# Shaping a nanobody to a face of TATA-box-binding protein

A phenylalanine in a loop, next to a face of β-strands, is the landmark of this site. The target is the TATA-box-binding protein of Candidatus Bathyarchaeota archaeon, and the binder is a nanobody (VHH). All structures and outcomes here are computed predictions, and none has been checked by experiment.

Target sequence: MKLLREEGFIIKNLPDIIVQNMVSSADIGGKVDLEAGFDVLDNVMYEPGQFPGLIYRMAEPKVVMLLFASGKFVITGAKNEEQIYEAVEKINEILWEHDLIY

Starting nanobody: QVQLVESGGGLVQPGGRLRLSCAASGFTDNIIEMQWYRQSPGTERELVAAILLVAGETDYGDSVKGRFTISRDNAKTTVYLEMNSLKPEDTATYYCSAYGSFRFYWGRGTQVTVSS

In silico complex, binder last:
């Protein structure tokens, strides 16, 4: 099933389906320098004693992303699958642009 | 072994109030998000509320906004659903779910019945 979403007229065209929050995960394919990310990125929170990931609040699409040093990350708060793909593309571009992937 | 245990369901009159709890145990990593879903017979399961445990951000289904509140304990292993101004339409089995270790876990559910 395409990224945790029902599809098709018989199942997914039901008028009362409400998708208010979606949780997805992805893998950049490299490690991420979270300390450097905290220094250079906007809208981030990083308190490794509290939580091992960097919390990135993306404005458009409006989602919250949790970036881990392993290169795995979690996306939550998306309204649909398209926002998930858009957010993944944007964060990947941001991380490469700032030389945060190694 | 991972477990989610819901409690606090019951029978209540319209306009009444209930508090649901969901206790998580057996997780080896941080729990990222916890959610409440509900389902009535003959309907699809719908999102009621969600909380991002690390940051405290919340989200709600449109039908419950302003009436229900999700919250967490300080240890971030238990979430609550405060349900106010309950309506017969809120009658459902309420399920707790959690996202952690890159997968979803589900509780067995607790019944809420709003009836005069």
């Amino acid at each position: 099933m395409k990224l945790l979403r029902e599809e098709g007229f018989i199942i997914k065209n039901l008028p009362d389906i409400i998708v208010q929050n979606m949780v997805s995960s992805a893998d950049i394919g490299g490690k991420v320098d979270l300390e450097a990310g905290f220094d250079v990125l906007d809208n981030v929170m990083y308190e490794p004693g509290q939580f091992p990931g960097l919390i990135y609040r993306m404005a458009e699409p409006k989602v919250v992303m949790l970036l881990f040093a392993s290169g795995k990350f979690v996306i939550t708060g998306a309204k649909n699958e398209e926002q998930i793909y858009e957010a993944v593309e944007k964060i990947n571009e941001i991380l490469w642009e700032h030389d945060l992937i190694y | 072994q991972v477990q989610l245990v819901e409690s606090g369901g019951g029978l209540v009159q319209p306009g009444g109030r209930l508090r649901l709890s969901c206790a998580a145990s057996g997780f080896t990593d941080n729990i990222i998000e916890m959610q409440w879903y509900r389902q009535s017979p003959g309907t699809e399961r719908e999102l009621v509320a969600a909380i991002l445990l690390v940051a405290g951000e919340t989200d709600y289904g449109d039908s419950v906004k302003g009436r229900f509140t999700i919250s967490r304990d300080n240890a971030k292993t238990t979430v609550y659903l405060e349900m106010n101004s309950l309506k017969p339409e809120d009658t459902a089995t309420y399920y707790c779910s959690a996202y952690g270790s890159f997968r979803f876990y589900w509780g067995r559910g607790t019944q809420v019945t709003v009836s005069s």

Numbering runs sequentially along each chain and follows no antibody scheme. Substitutions always belong to the binder, and target residues are marked as such.

The landmark is target F51. In the starting model, the binder's N30 and I32 (CDR1) and V54 (CDR2) lie against it. In CDR3, Y99, F102 and F104 cover a strand surface that includes target V23, S25 and V74. Binder E33 hydrogen-bonds to target N21 and T76, while binder E57 and D59 form salt bridges with target R57 and K79. Each design is made from, and compared with, the best so far, called the incumbent.

## The strand face and the F51 loop

Taken together, Y99D and F104L are predicted to disfavor binding strongly. In the incumbent both CDR3 rings rest on target V23, and Y99 also reaches target V74. The variant cannot be placed reliably, so its contacts are unknown. Burying a carboxylate against valines would be costly, but this pair alone cannot assign the blame.

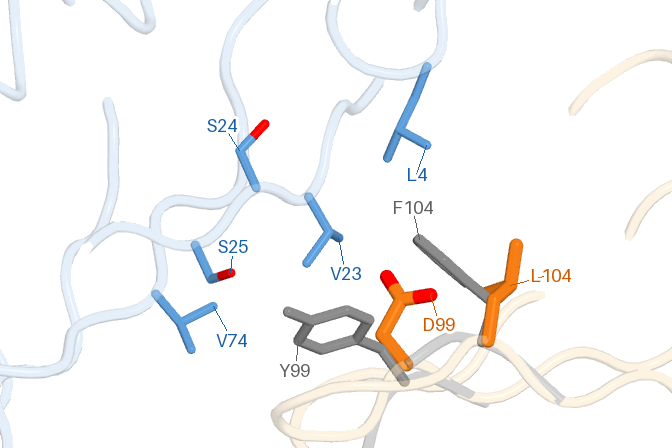
Y99D and F104L, laid onto the earlier pose near target V23, S25 and V74, with old side chains gray, new ones orange and target residues blue. Only one of the repeated predictions is pictured each time, with dashes for its possible hydrogen bonds; the description keeps to bonds found in a majority of the models.

When I32V and Y99F are introduced, the modelled complex is weaker. The shorter V32 keeps target L66 but loses target F51, and the pose shifts. F99 still meets target V23 and V74. The lost CDR1 contact is a plausible cause, though the missing tyrosine hydroxyl may also matter.

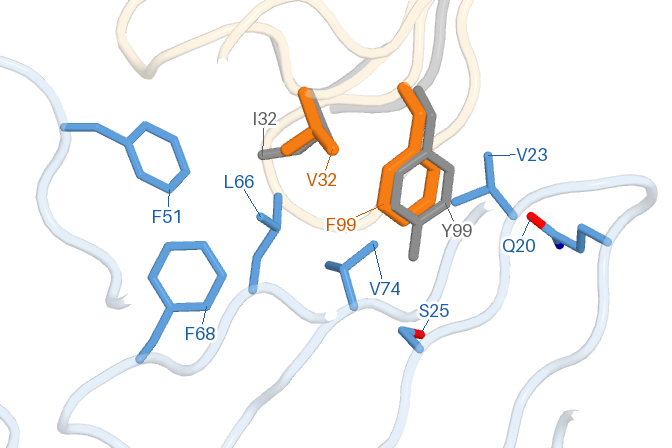
I32V and Y99F with target V23, F51, L66 and V74.

Given N30F, the variant is expected to surpass the incumbent in binding the target. Asparagine touches only target F51, whereas phenylalanine, in a shifted pose, spreads across target Q50, F51 and P52. Aromatic rings sit well against both proline and other rings, which probably explains the gain. N30F is carried forward.

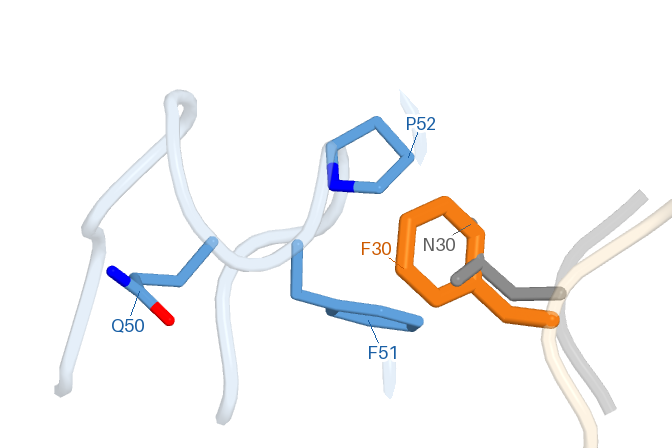
N30F beside target Q50, F51 and P52.

As a pair, V54Y and Y99F appear in the model to disfavor binding. V54 in CDR2 nestles among target F51, I55 and L66, but tyrosine retains only F51, suggesting that it is too bulky for the spot. F99 keeps its valine partners. Binder A55 gains a contact with target I55 and a backbone hydrogen bond to target R57, without making up the difference.

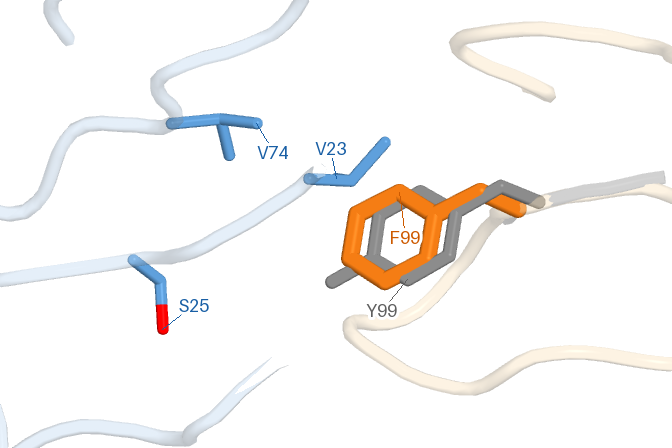
Y99F with target V23, S25 and V74.

## The polar contacts and their surroundings

With E57T and F102I in place, the predicted complex is much weaker. The incumbent's E57 pairs with target R57, and its F102 lies over target S25, K72 and V74. No dependable pose emerges for the variant. It gives up both a charge and a broad ring, and either loss could be responsible.

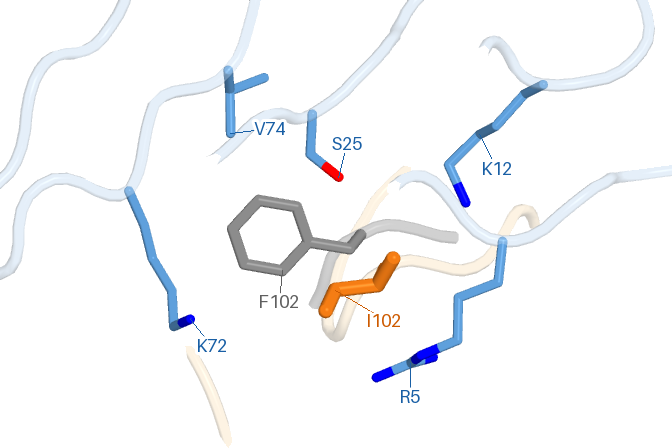
F102I near target S25, K72 and V74.

Given E33I and E57K, the variant is expected to fall far short of the incumbent. Isoleucine cannot supply the hydrogen bonds that E33 makes to target N21 and T76, and lysine would bring a positive charge toward target R57. These are chemical inferences only, since the binding mode is left unresolved.

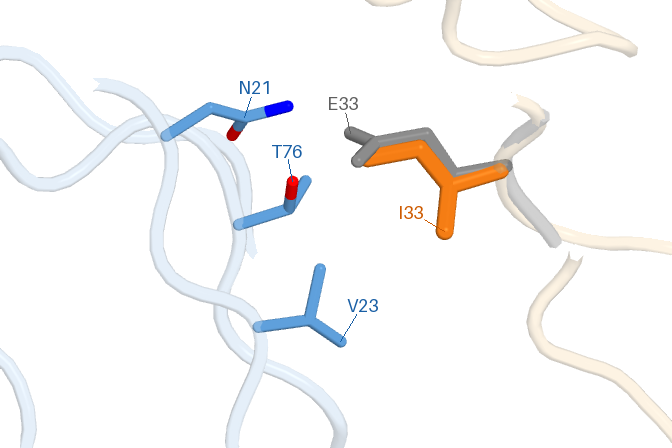
E33I, laid onto the earlier pose beside target N21, V23 and T76.

## The aromatic positions of CDR1 and CDR3

Taken on its own, F104L is predicted to be about binding-neutral. The phenylalanine rests on target V23, while leucine only grazes target Q20 and N21. This ring therefore seems dispensable, which points to Y99D as the likelier problem in the first design. The incumbent keeps F104.

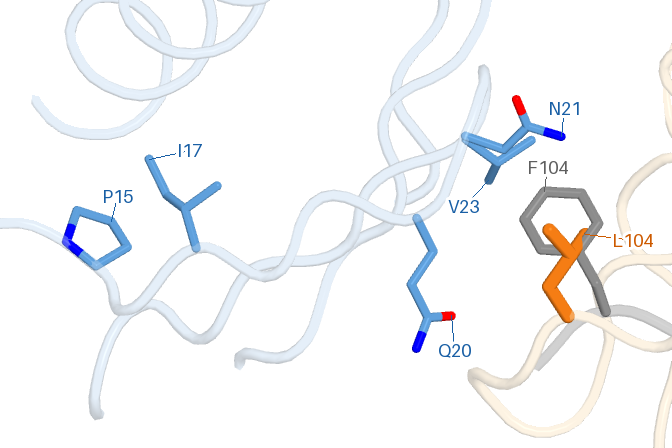
F104L near target Q20, N21 and V23.

When F30L is introduced, the modelled complex is far weaker. Leucine holds on to target F51 but loses target Q50 and P52, leaving the same lone partner that asparagine had. Hydrophobicity is evidently not enough, and the loop seems to reward the reach and flat face of a ring.

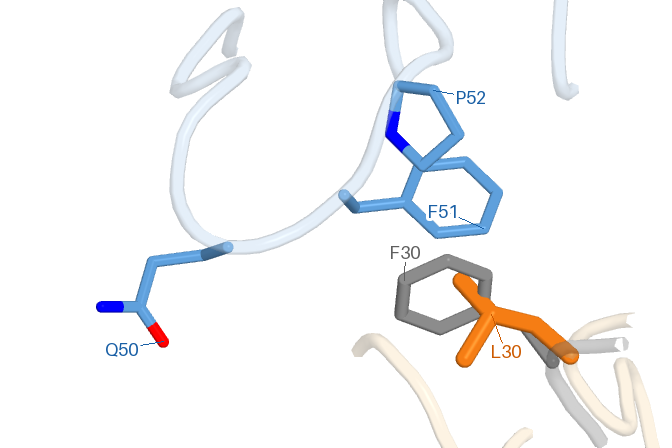
F30L beside target Q50, F51 and P52.

Given F30I and Y99H, the variant is expected to bind far less well than the incumbent. It has no trustworthy pose. Isoleucine removes the ring from the target's F51 loop, and histidine offers a smaller, more polar ring to target V23 and V74. The leucine result makes position 30 a suspect, without clearing position 99.

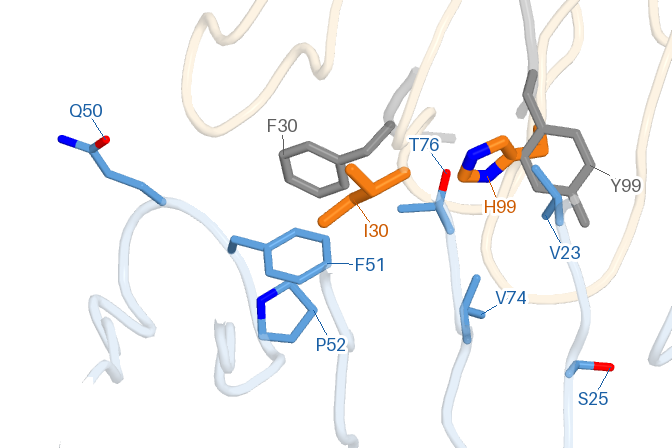
F30I and Y99H with target Q50, F51, P52, V23 and V74.

By itself, Y99W is predicted to disfavor binding. Tryptophan meets target V23 and V74 just as tyrosine does, but binder F102 loses its own contact with V74. The larger ring may crowd its CDR3 neighbor while adding no new partner.

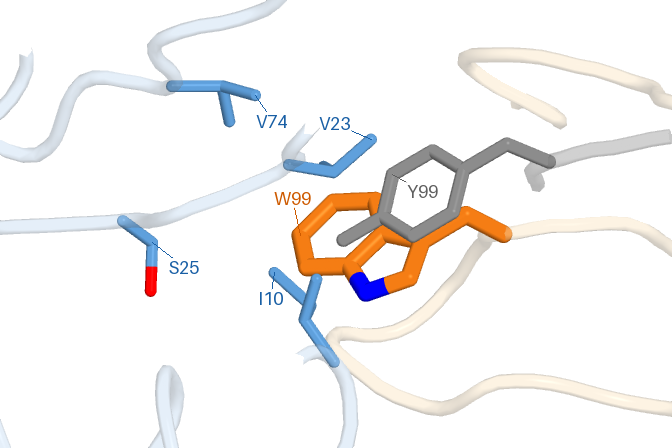
Y99W with target V23, S25 and V74.

When Y99L and F102V are introduced, the computed complex is much weaker. The incumbent's two rings together cover target V23, S25, K72 and V74, and with both gone the model cannot settle on an arrangement. Smaller aliphatic side chains probably cover too little of this strand surface, though their separate effects are unknown.

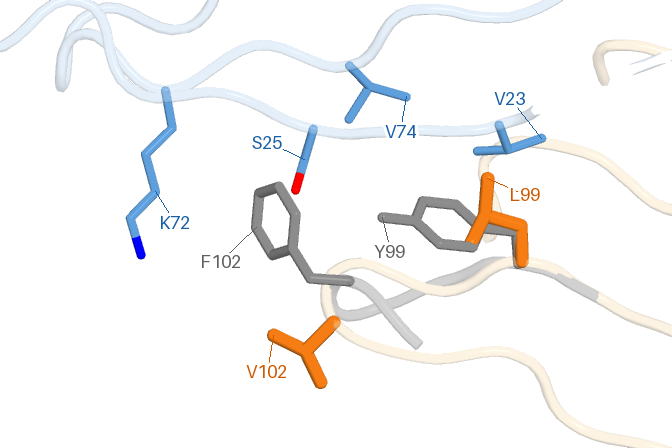
Y99L and F102V, laid onto the earlier pose by target V23, S25, K72 and V74.

Given E33Q and F102W, the variant is expected to bind better than the incumbent. W102 keeps target S25, K72 and V74 and extends to target F68 and F73. Q33 drops the charge and the hydrogen bond to target N21, but keeps the bond to target T76. The wider indole is an appealing explanation, although neither substitution is tried alone. Both are carried forward.

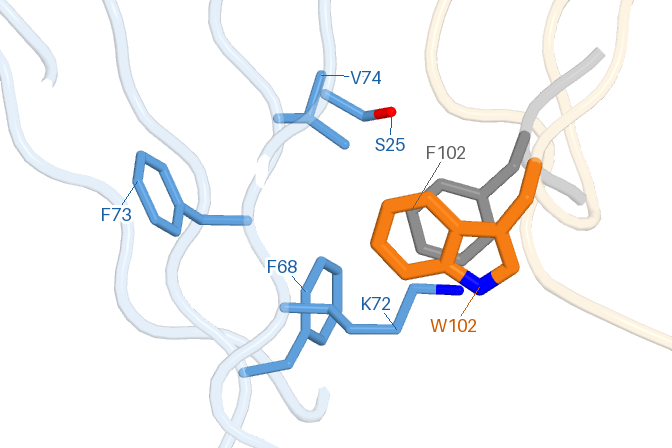
F102W among target S25, F68, K72, F73 and V74.

## CDR2 beside target I55 and R57

Taken on its own, V54M appears to disfavor binding in the model. Like tyrosine before it, methionine keeps target F51 and loses target I55 and L66. Two quite different longer side chains give the same pattern, so compact, branched valine probably fits this recess better.

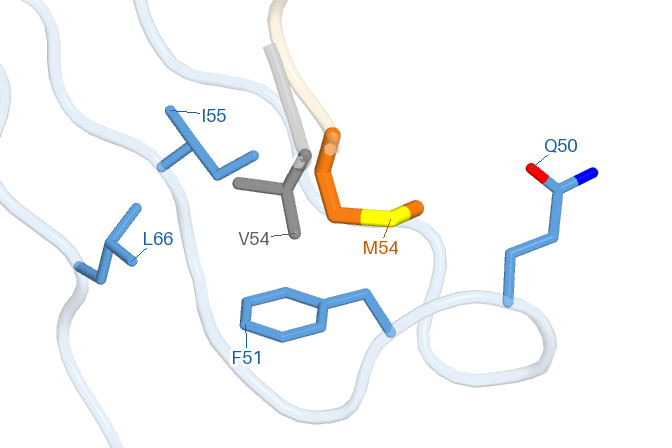
V54M with target F51, I55 and L66.

When A55R is introduced, the predicted complex is weaker. Alanine just brushes target R57. Arginine reaches target I55 but sets its positive charge close to that same R57, and repulsion is a likely cost. The pose shifts: binder D59 gains a salt bridge to target K79, while binder E57 loses target V64 and W102 loses target F73.

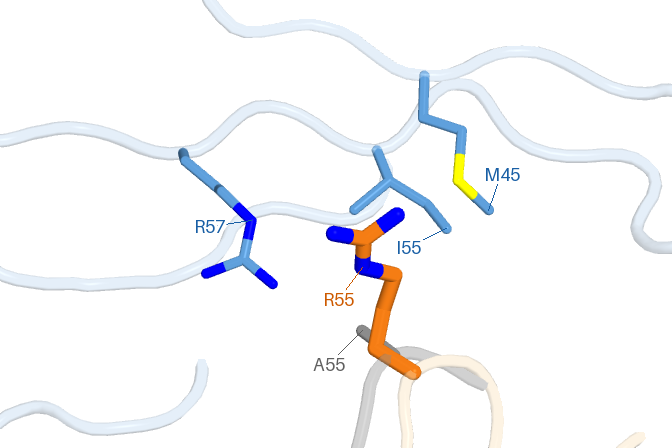
A55R near target M45, I55 and R57.

Given A55I and E57D, the variant is expected to outdo the incumbent in binding. The new isoleucine fills a hydrophobic patch formed by target M45, I55 and V64. Binder D57 preserves the salt bridge to target R57 but gives up glutamate's contact with target V64. Elsewhere, framework Y37 gains target N21 and binder V54 loses target L66. Added nonpolar burial with the charge pair intact may explain the result, but the credit is shared, and both substitutions are carried forward.

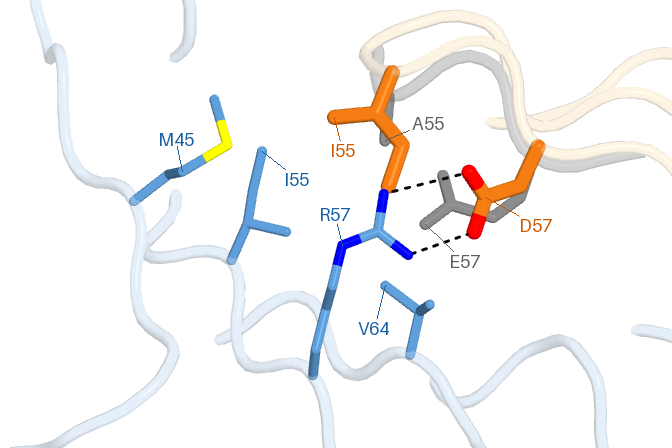
A55I and E57D with target M45, I55, R57 and V64.

Taken together, I55V and D59E are predicted to leave binding about the same. Valine keeps target I55 but loses target M45 and V64. In CDR2, D59 only skims target M22, whereas the longer E59 meets target N21 and forms a salt bridge with target K79. The pose shifts, and binder F30 loses target Q50. Gains and losses may cancel, and the incumbent stays.

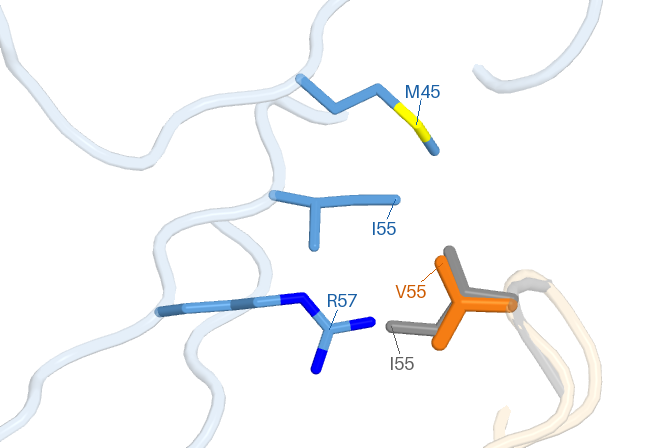
I55V near target M45, I55 and R57, with the old binder laid onto the new pose.

## The rings over target V23, S25 and F51

When Y99I is introduced, the modelled complex is far weaker. Isoleucine still touches target V23, now the tyrosine's only partner, so the local contact does not explain the drop. However, the pose shifts, binder Y37 loses target N21, and binder F104 loses V23. The tyrosine may help hold its neighbors in position.

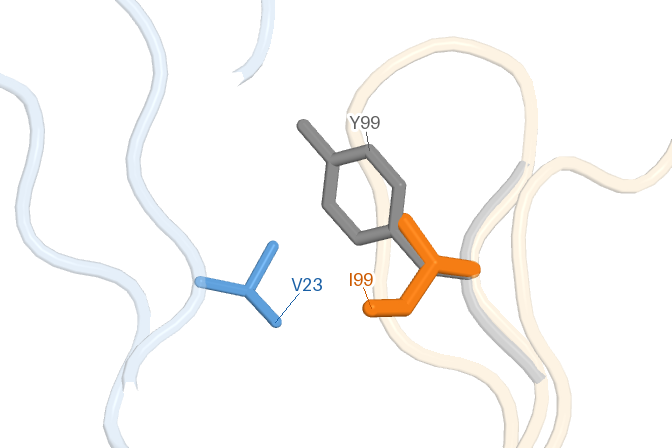
Y99I beside target V23, with the old binder laid onto the new pose.

Given Y99N, the variant is expected to bind much more weakly than the incumbent. Again the contact with target V23 survives and the pose moves. This time binder F30 loses target Q50, and W102 loses target F68 and F73. Polar and nonpolar replacements both disturb other contacts, which suggests that the shape of tyrosine helps seat the whole binder.

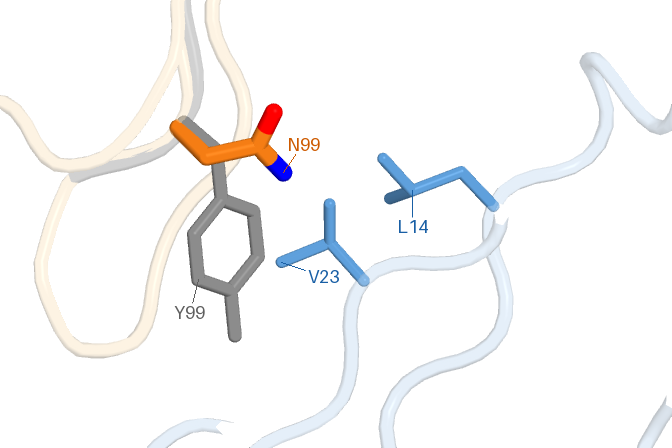
Y99N near target L14 and V23, with the old binder laid onto the new pose.

In combination, F30D and W102L are predicted to disfavor binding heavily. Aspartate keeps only target F51, losing Q50 and P52. Leucine merely grazes target S25, where tryptophan spans target S25, F68, K72, F73 and V74. The pose shifts too. Both aromatic footprints shrink at once, and their shares of the loss cannot be separated.

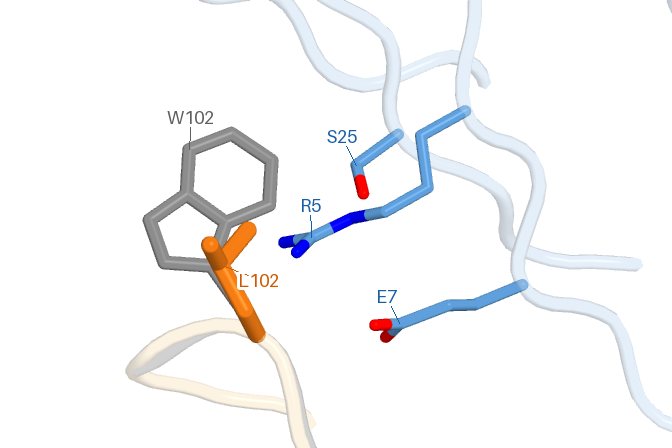
W102L near target R5, E7 and S25, with the old binder laid onto the new pose.

## The interface as a whole

The best design overall carries N30F, E33Q, A55I, E57D and F102W. It is predicted to bind far better than the starting nanobody, and its interface is modelled with confidence.

Final nanobody: QVQLVESGGGLVQPGGRLRLSCAASGFTDFIIQMQWYRQSPGTERELVAAILLVIGDTDYGDSVKGRFTISRDNAKTTVYLEMNSLKPEDTATYYCSAYGSWRFYWGRGTQVTVSS

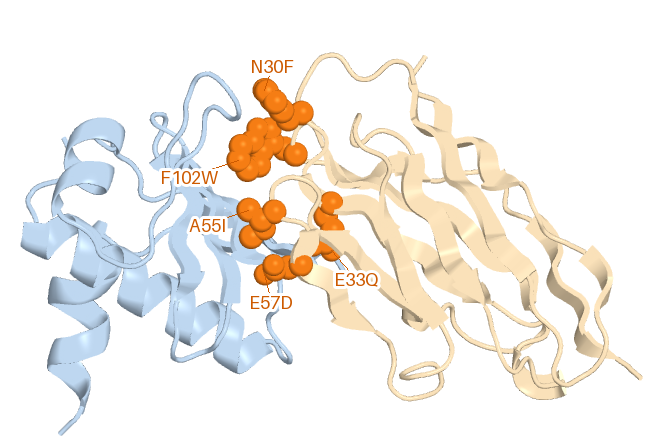
The final complex, with the target pale blue, the binder pale orange and the side chains that differ from the start as orange spheres.

The predictions favor three aromatic anchors on the binder. Phenylalanine at 30 covers target Q50, F51 and P52. Tyrosine at 99 sits over target V23, and no design that replaces it does as well. A broad ring at 102, tryptophan in the best design, covers the strands around target F68 and V74, although every change here comes with a second substitution. Position 104 is more forgiving and accepts leucine.

Around these anchors, the models favor branched hydrophobic side chains: isoleucine at 32 and valine at 54 against target F51, and isoleucine at 55 against target M45, I55 and V64. The favored designs also keep a hydrogen-bonding residue at 33 for target T76 and an acid at 57 for target R57, though the evidence for these, and for position 32, comes from paired substitutions.

The predictions argue against replacing the anchor rings with smaller side chains, enlarging positions 54 or 99, and placing positive charge near target R57.